Nanobody substitutions against Stellate protein CG33237

The target was Stellate protein CG33237 from Drosophila melanogaster.

Target sequence: MSSSQNNNSSWIDWFLGIKGNQFLCRVPTDYVQDTFNQMGLEYFSEILDVILKPVIDSSSGLLYGDEKKWYGMIHARYIRSERGLIAMHRKYMRGDFGSCPNISCDRQNTLPVGLSAVWGKSTVKIHCPRCKSNFHPKSDTQLDGAMFGPSFPDIFFSLLPNLTSPLDDPRT

Starting nanobody, numbered sequentially along the chain: QLQLVESGGGLVQAGGSMRLSCAASRNIEGLFVGWHRQAPGKQRELVAKIRDEKPSYADSVKGRFTISRDNTKNTVYLQMNSLKVEDTAVYYCAALSLAIQFIYWGQGTQVTVSS

Predicted structure:
């Protein structure tokens, strides 16, 4: 076995552990397996077997192909859900997405955003809620912007206050 | 913004029938629609969905439940026949917009099946 002795390692665990992928959150297995959440994603049933299998059993055959795209697309749906918004809130409060490069924003924590919902158009950007601008992230991430989409920051700031206490409001 | 409101829930005896309705605040044509349920202490689970006009069902309800929709009334239905105590749950209507990658949820309606 690998030196890590990781018997919980799935394709998802492996993918999230890649350097540069730290903007992504983990989509729960039950969310991925709900076929309603998969609608509109062609060939997802075949990809589901690969992304839920342990990496040791699946080897590296499809690790950078359609699996990344389909995980990214279901990730975009998930982060807009109640559970996903809470998960992204935790990452945001930790500063996982970096801070605004505009000096006048006083290191305001940012959110990931895609300039397009369409796969392959652009890489992920960071959105500052203070100046309302998008910037290139300083990290070495090369994630597709469609994994987050253009509406995510607006949804996050509009819906999350209804899911958290006023003291946990991400805008304060 | 799309709002979904479920109705038609209540108390029913085992073996009975019940029809749930989900009224949408605007046109639902082109959206993917479905029903989920959540029993106390359990995870929410998919019950039925419509994909490209083709319904599909969880194994636990196949042959007993029928999903349909009426786009002219902006309404989704769940016909539930041969009800079992195990069908007791809060039932939620859902609609998926591919355009914004967003799933709209209703508030839920309680279905209680008594033995």
């Amino acid at each position: 076995m690998s030196s890590s002795q990781n018997n919980n390692s799935s394709w998802i665990d492996w993918f999230l552990g890649i350097k540069g992928n730290q903007f992504l959150c983990r989509v729960p297995t039950d969310y991925v397996q709900d076929t309603f959440n998969q609608m509109g994603l062609e060939y997802f049933s075949e990809i589901l077997d690969v992304i839920l299998k342990p990496v040791i059993d699946s080897s590296s055959g499809l690790l950078y192909g359609d699996e990344k795209k389909w995980y990214g697309m279901i990730h975009a749906r998930y982060i807009r859900s109640e559970r996903g918004l809470i998960a992204m809130h935790r990452k945001y409060m930790r500063g996982d997405f970096g801070s605004c490069p505009n000096i006048s924003c006083d290191r305001q924590n940012t959110l990931p955003v895609g300039l397009s919902a369409v796969w392959g158009k652009s890489t992920v950007k960071i959105h500052c809620p203070r100046c309302k601008s998008n910037f290139h992230p300083k990290s070495d991430t090369q994630l597709d912007g469609a994994m987050f989409g253009p509406s995510f920051p607006d949804i996050f700031f509009s819906l999350l206050p209804n899911l958290t206490s006023p003291l946990d409001d991400p805008r304060t | 913004q799309l709002q979904l409101v479920e109705s038609g829930g209540g108390l029913v005896q085992a073996g009975g029938s019940m029809r749930l309705s989900c009224a949408a605040s605007r046109n639902i044509e082109g959206l993917f629609v479905g029903w989920h349920r959540q029993a106390p202490g359990k995870q929410r689970e998919l019950v039925a969905k419509i994909r490209d006009e083709k319904p599909s069902y969880a194994d636990s309800v196949k042959g007993r439940f029928t999903i349909s929709r009426d786009n002219t009334k902006n309404t989704v239905y769940l016909q539930m026949n041969s009800l079992k105590v195990e069908d007791t749950a809060v039932y939620y209507c859902a609609a998926l917009s591919l355009a914004i990658q967003f799933i709209y949820w209703g508030q839920g309606t309680q279905v209680t099946v008594s033995s």

All structures and binding changes described here were computed predictions rather than experimental observations.

1. K49Y+L98E was predicted to diminish binding sharply, so the starting design remained the parent. Binder K49 in CDR2 had hydrogen-bonded to target T35 and rested against F36 and M39, while binder L98 in CDR3 had covered target G40. The variant could not be placed reliably, leaving it unclear whether the bulky ring or the new charge was responsible.

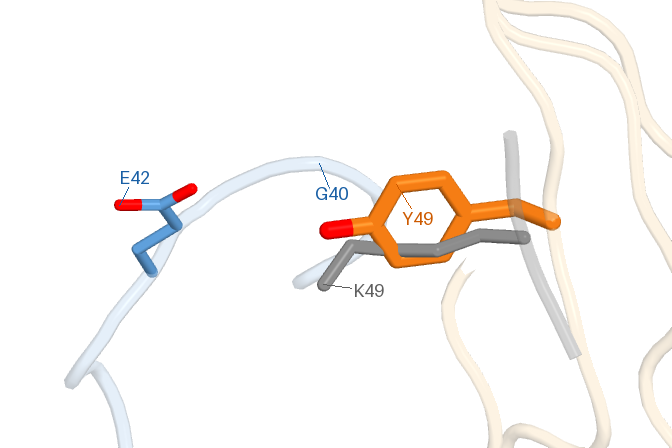
K49Y, with the old side chain in gray, the new one in orange, and target G40 and E42 in blue. The close-ups each come from a single predicted structure, whose polar contacts are dashed; the description keeps to bonds found in a majority of the models.

2. F32Y gave a slight boost in predicted binding and became the parent. Both rings at this CDR1 position lay against target M39 and G40, a loop surface suited to a flat side chain. The added hydroxyl found no hydrogen-bond partner on the target, so the contacts did not explain the gain.

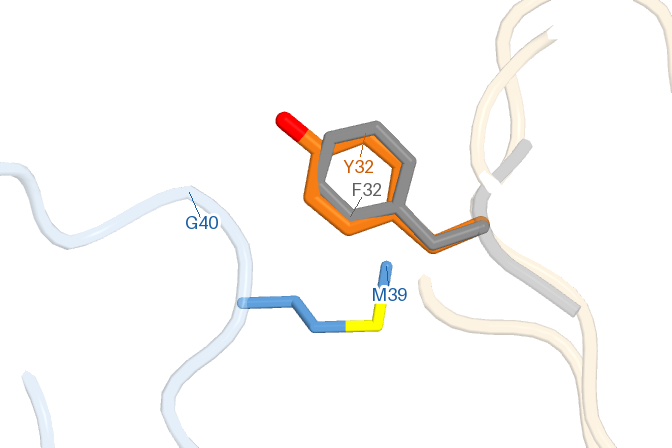
F32Y beside target M39 and G40.

3. R51K+L98P was predicted to boost binding, and both substitutions were carried forward. In CDR2, lysine kept the arginine's contact with target M39. The proline gave up target G40 and only grazed R77, while binder L96 lost target M39. Proline may have helped by stiffening CDR3, but its effect could not be separated from the lysine's.

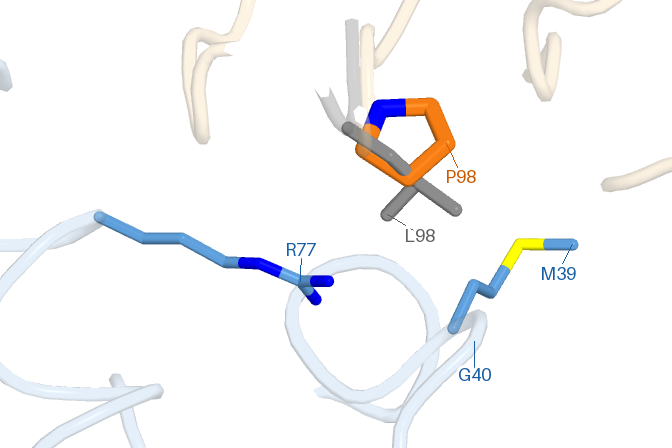
L98P with target M39, G40 and R77.

4. V33F+A99S left predicted binding about the same and was not kept. Binder residue 33 in CDR1 only brushed target F36 whether it was valine or phenylalanine, and residue 99 in CDR3 made no lasting contact in either form. Binder Y32 lost its contact with target G40 at no evident cost.

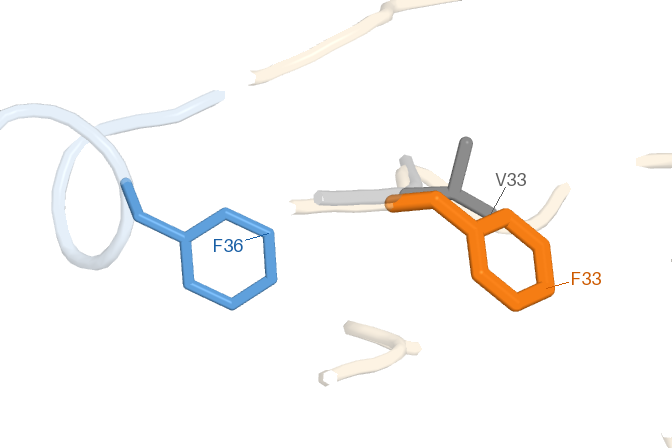
V33F near target F36.

5. With Y32F+P98Q+Q101E, predicted binding was greatly diminished, and the parent stayed. Binder Q101 in CDR3 had sat against target A76 and R77 and hydrogen-bonded to the latter. Glutamate might seem a natural partner for that arginine, but no dependable complex emerged. Losing the amide or the proline's rigidity could have contributed.

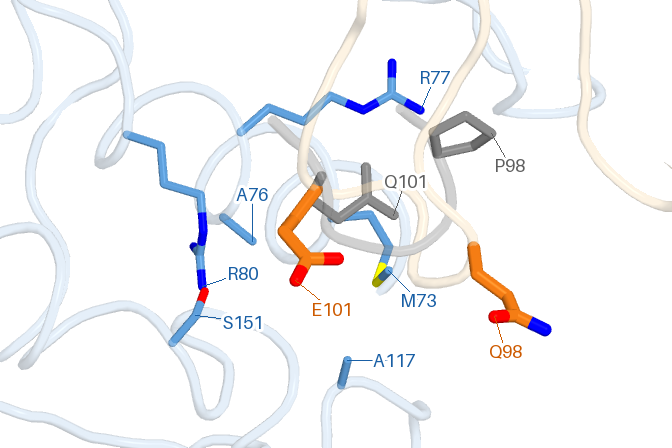
Q101E and P98Q, with target residues including A76, R77 and R80.

6. V33M+Q101W was predicted to diminish binding severely and was discarded. Its position on the target was uncertain. Binder V33 had been marginal to the interface, so the likelier cause was replacing the glutamine that bonded to target R77 with a large indole, although the methionine could not be cleared.

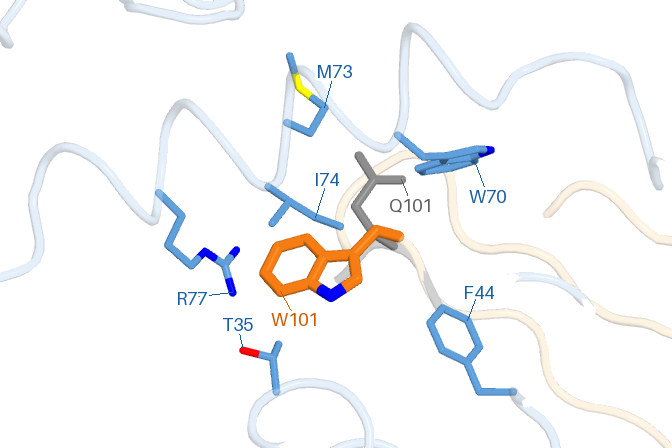
Q101W, with target residues including W70, M73 and R77.

7. Y32H+A99S+F102L strongly diminished predicted binding and was dropped. In the parent, binder Y32 had covered target M39 and G40, and F102 in CDR3 had reached target R80, I155 and L159. Shrinking both aromatic residues may have removed too much nonpolar surface, but there was no trustworthy structure to check this against.

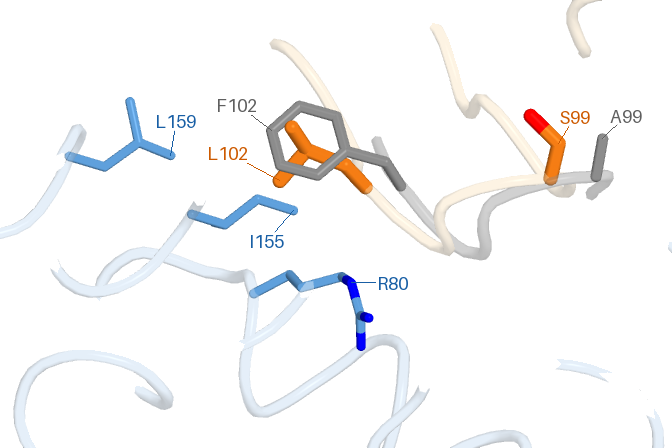
F102L and A99S with target R80, I155 and L159.

8. Y32F+V33L made little difference to predicted binding, so the parent was retained. The phenylalanine still met target M39 and G40, and the leucine just skimmed F36. New contacts appeared elsewhere without a net benefit: binder Q3 touched target L167, binder H36 hydrogen-bonded to target R171, and binder R44 formed a salt bridge with target D169.

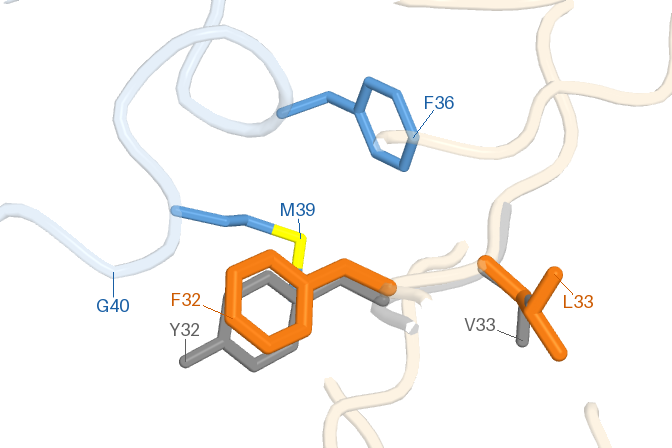
Y32F and V33L with target F36, M39 and G40.

9. Y32F+P98L was predicted to diminish binding and was set aside. The leucine regained target G40, and binder L96, Q101 and I103 picked up target M39, R80 and N37, respectively. A poorer result despite added contacts fitted the idea that proline helped through loop shape, though removing the tyrosine hydroxyl may also have mattered.

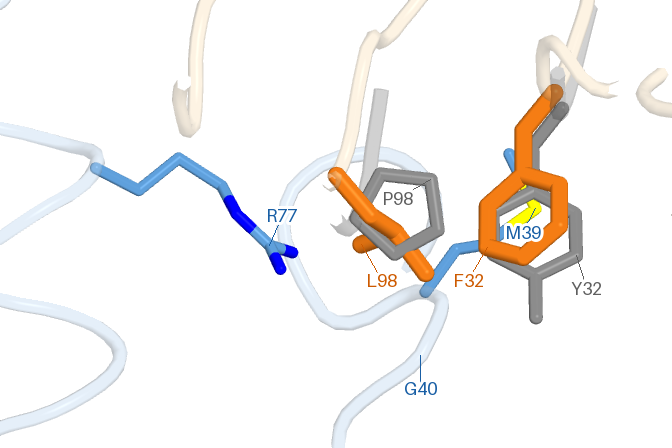
Y32F and P98L with target M39, G40 and R77.

10. V33L+S97D+F102L slightly boosted predicted binding and became the new parent. Binder L102 kept target R80 but lost I155 and L159, while binder I103 gained target N37. The binder's L33 remained peripheral, and D97 in CDR3, like the serine, had no stable partner. No single substitution could be credited, but a ring at 102 was evidently dispensable here.

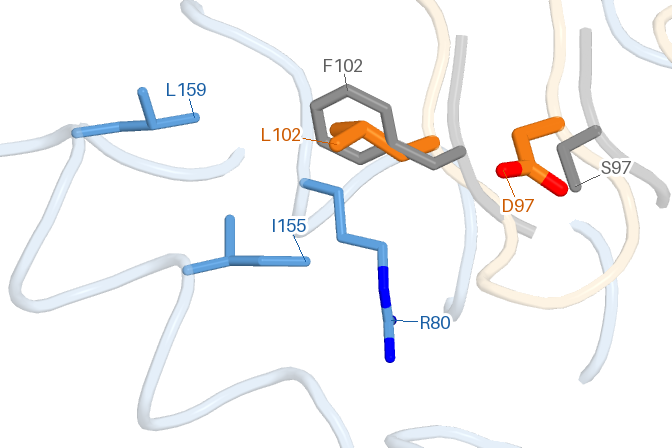
F102L and S97D with target R80, I155 and L159.

11. For L33M+Q101Y, the prediction was greatly diminished binding, and the variant was rejected. No reliable binding arrangement was found. As in variant 6, an aromatic ring had displaced the glutamine that bonded to target R77, suggesting a poor fit for bulk there. Both variants also carried binder M33, however, which confounded that reading.

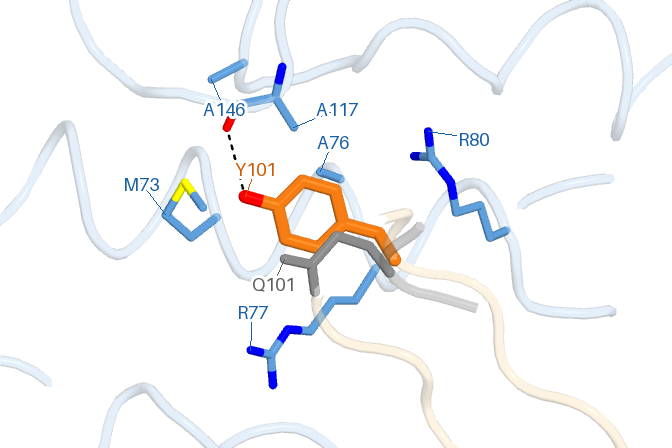
Q101Y, with target residues including M73, A76, R77 and R80.

12. A94W+I100D+Q101D, all in CDR3, was predicted to diminish binding drastically and went no further. Binder A94 had sat against target F36, where tryptophan may have been too large. The aspartates put adjacent charges at positions that had hydrogen-bonded to target R80 and R77. Despite those potential positive partners, the variant had no convincing placement.

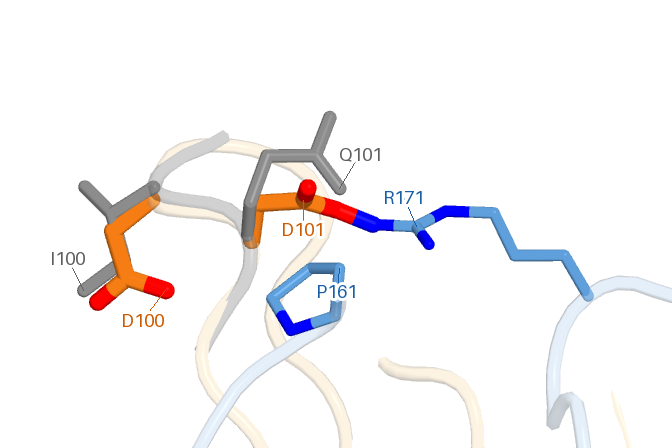
Q101D and I100D with target P161 and R171.

13. Y32F alone left predicted binding essentially unchanged, and the parent kept its tyrosine. Contact with target M39 and G40 persisted, although binder L102 lost target R80 and binder I103 lost target N37. Together with the small gain in variant 2, this suggested that the ring mattered more than its hydroxyl.

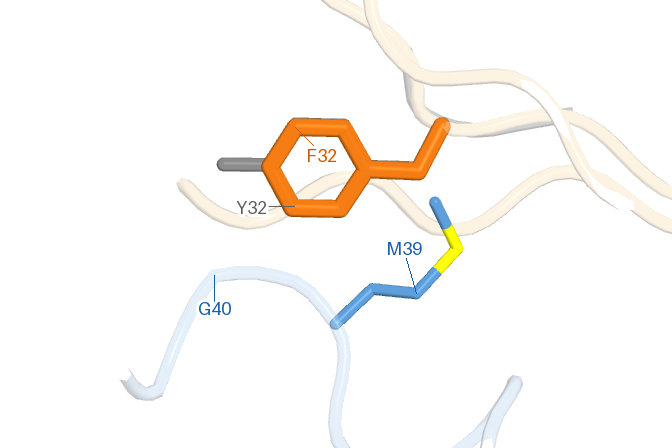
Y32F beside target M39 and G40.

14. G30N+S56D had no appreciable effect on predicted binding and was not adopted. Neither binder position, 30 in CDR1 or 56 in CDR2, engaged the target consistently before or after, which probably explained why the added amide and charge were tolerated.

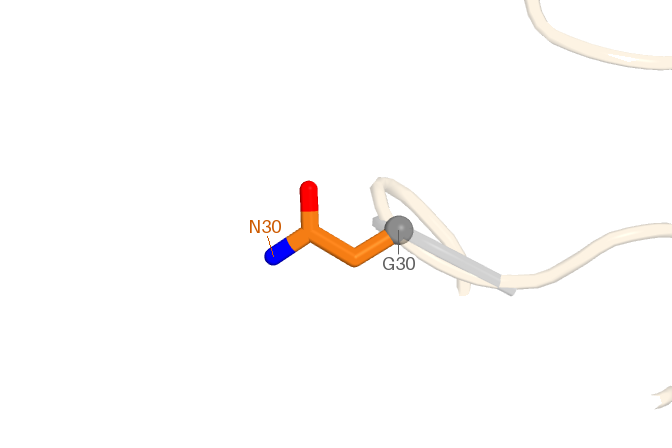
G30N, with no target residue close enough to be drawn.

15. With K49Y alone, predicted binding held roughly level, and the parent stayed. The tyrosine lost the lysine's hydrogen bonds to target T35 and its contact with F36, but still lay against T35 and M39. Binder Q101 also gained target M73. This tolerance shifted suspicion in variant 1 toward L98E or the combination, although the parents differed.

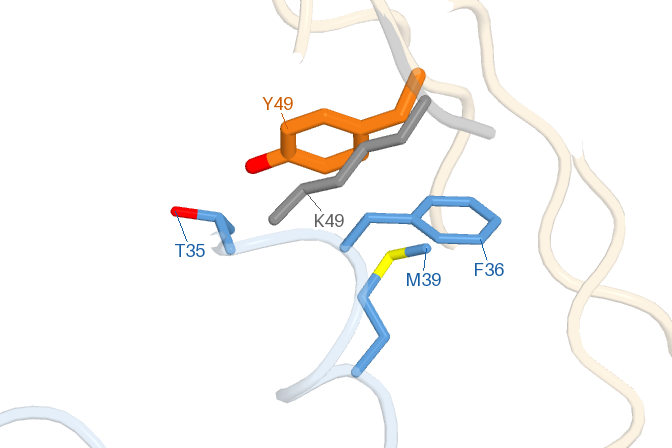
K49Y with target T35, F36 and M39.

16. I103P was predicted to diminish binding steeply and was discarded. The CDR3 isoleucine had nestled against target F36 and N37, whereas the proline met R77 as the nanobody shifted. Binder L46 and K49 lost packing against target T35, and binder L96 lost target F36. New contacts, including a salt bridge from binder R44 to target E82, did not compensate. Proline probably both removed useful hydrophobic bulk and distorted the backbone.

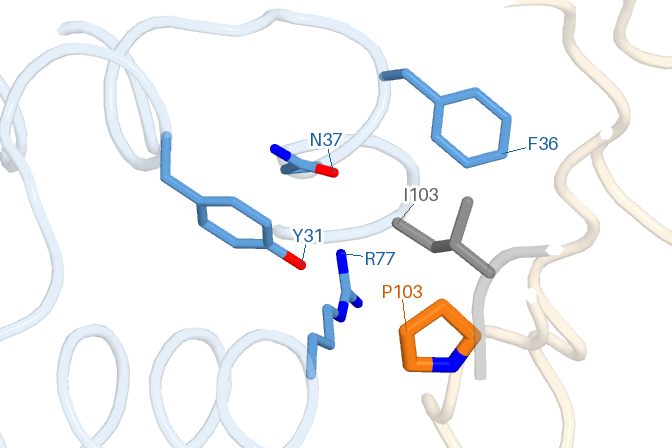
I103P with target Y31, F36, N37 and R77.

17. E53D was about neutral for predicted binding and was not carried forward. Shortening this CDR2 side chain preserved its charge, and neither form had a persistent target contact. Binder I103 lost target N37 without an apparent penalty.

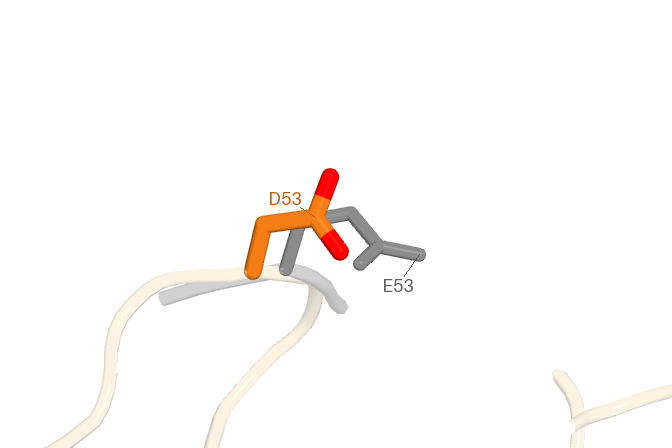
E53D, with no target residue near enough to show.

18. L33V+A99S diminished predicted binding, so the parent was kept. The valine, like the leucine, only brushed target F36, and the serine grazed target A117. Binder L46 and K49 both lost packing against target T35. Leucine at 33 may have supported that patch indirectly, but the serine's contribution was not isolated.

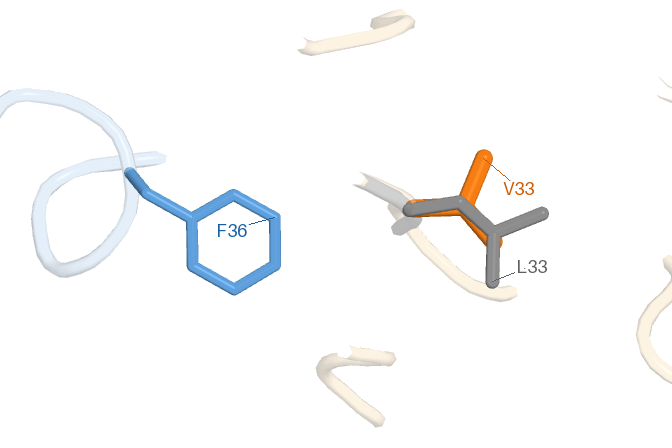
L33V near target F36.

19. I100N+L102Q produced no clear change in predicted binding and was not retained. Binder residue 100 hydrogen-bonded to target R80 through its backbone, so asparagine could preserve the bond, and the glutamine lay along R80 as the leucine had. Binder Q101 gained target M73, while binder I103 lost target F36.

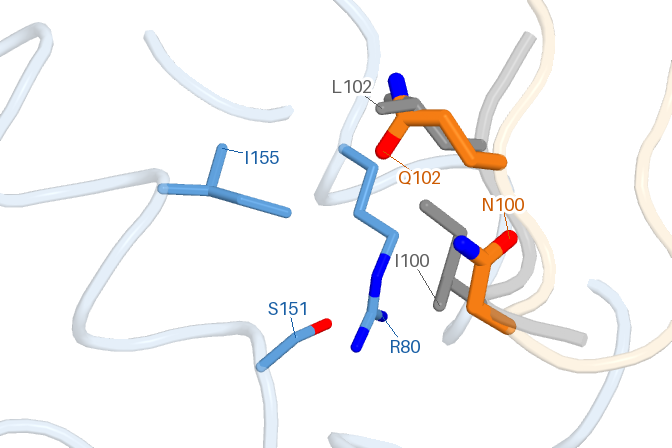
L102Q and I100N with target R80, S151 and I155.

The best design overall was variant 10, carrying F32Y+V33L+R51K+S97D+L98P+F102L. It was predicted to bind far better than the starting nanobody, with a confidently modelled interface.

Final sequence: QLQLVESGGGLVQAGGSMRLSCAASRNIEGLYLGWHRQAPGKQRELVAKIKDEKPSYADSVKGRFTISRDNTKNTVYLQMNSLKVEDTAVYYCAALDPAIQLIYWGQGTQVTVSS

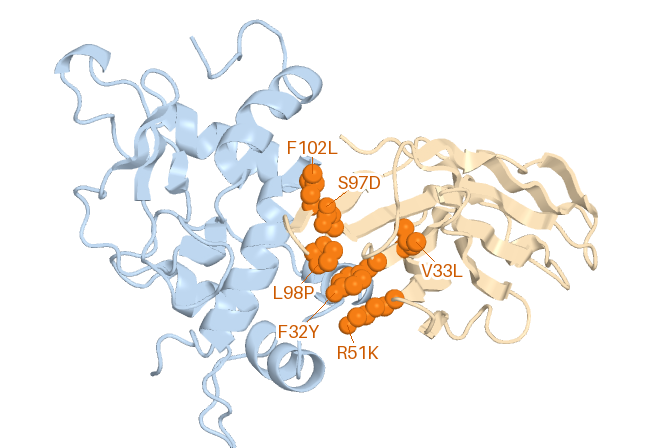
The whole final complex, with the target in pale blue, the binder in pale orange, and side chains that differ from the start as orange spheres.

The predictions favored a binder that surrounded target F36 with mostly nonpolar surface, supplied by framework H36 and L46 and by A94, L96 and I103 in CDR3. Beside that patch, binder H36 and K49 hydrogen-bonded to target D34 and T35, although tyrosine served about as well at 49. Target M39 and G40 suited a tyrosine or phenylalanine at binder position 32. Lysine at 51 and proline at 98 were favored as a pair.

At target R77, the predictions favored keeping binder Q101. Every variant with an acidic or aromatic replacement fared far worse, though each also carried other substitutions. Target R80 was less demanding, accepting a backbone hydrogen bond from isoleucine or asparagine at binder position 100 and contact from phenylalanine, leucine or glutamine at 102.

The clearest thing to avoid in the binder was proline at 103. Histidine at 32, methionine at 33, tryptophan at 94, glutamate or glutamine at 98 and aspartate at 100 were also suspect, but appeared only in combinations. Extra contacts or nominally complementary charges were not enough by themselves to boost predicted binding.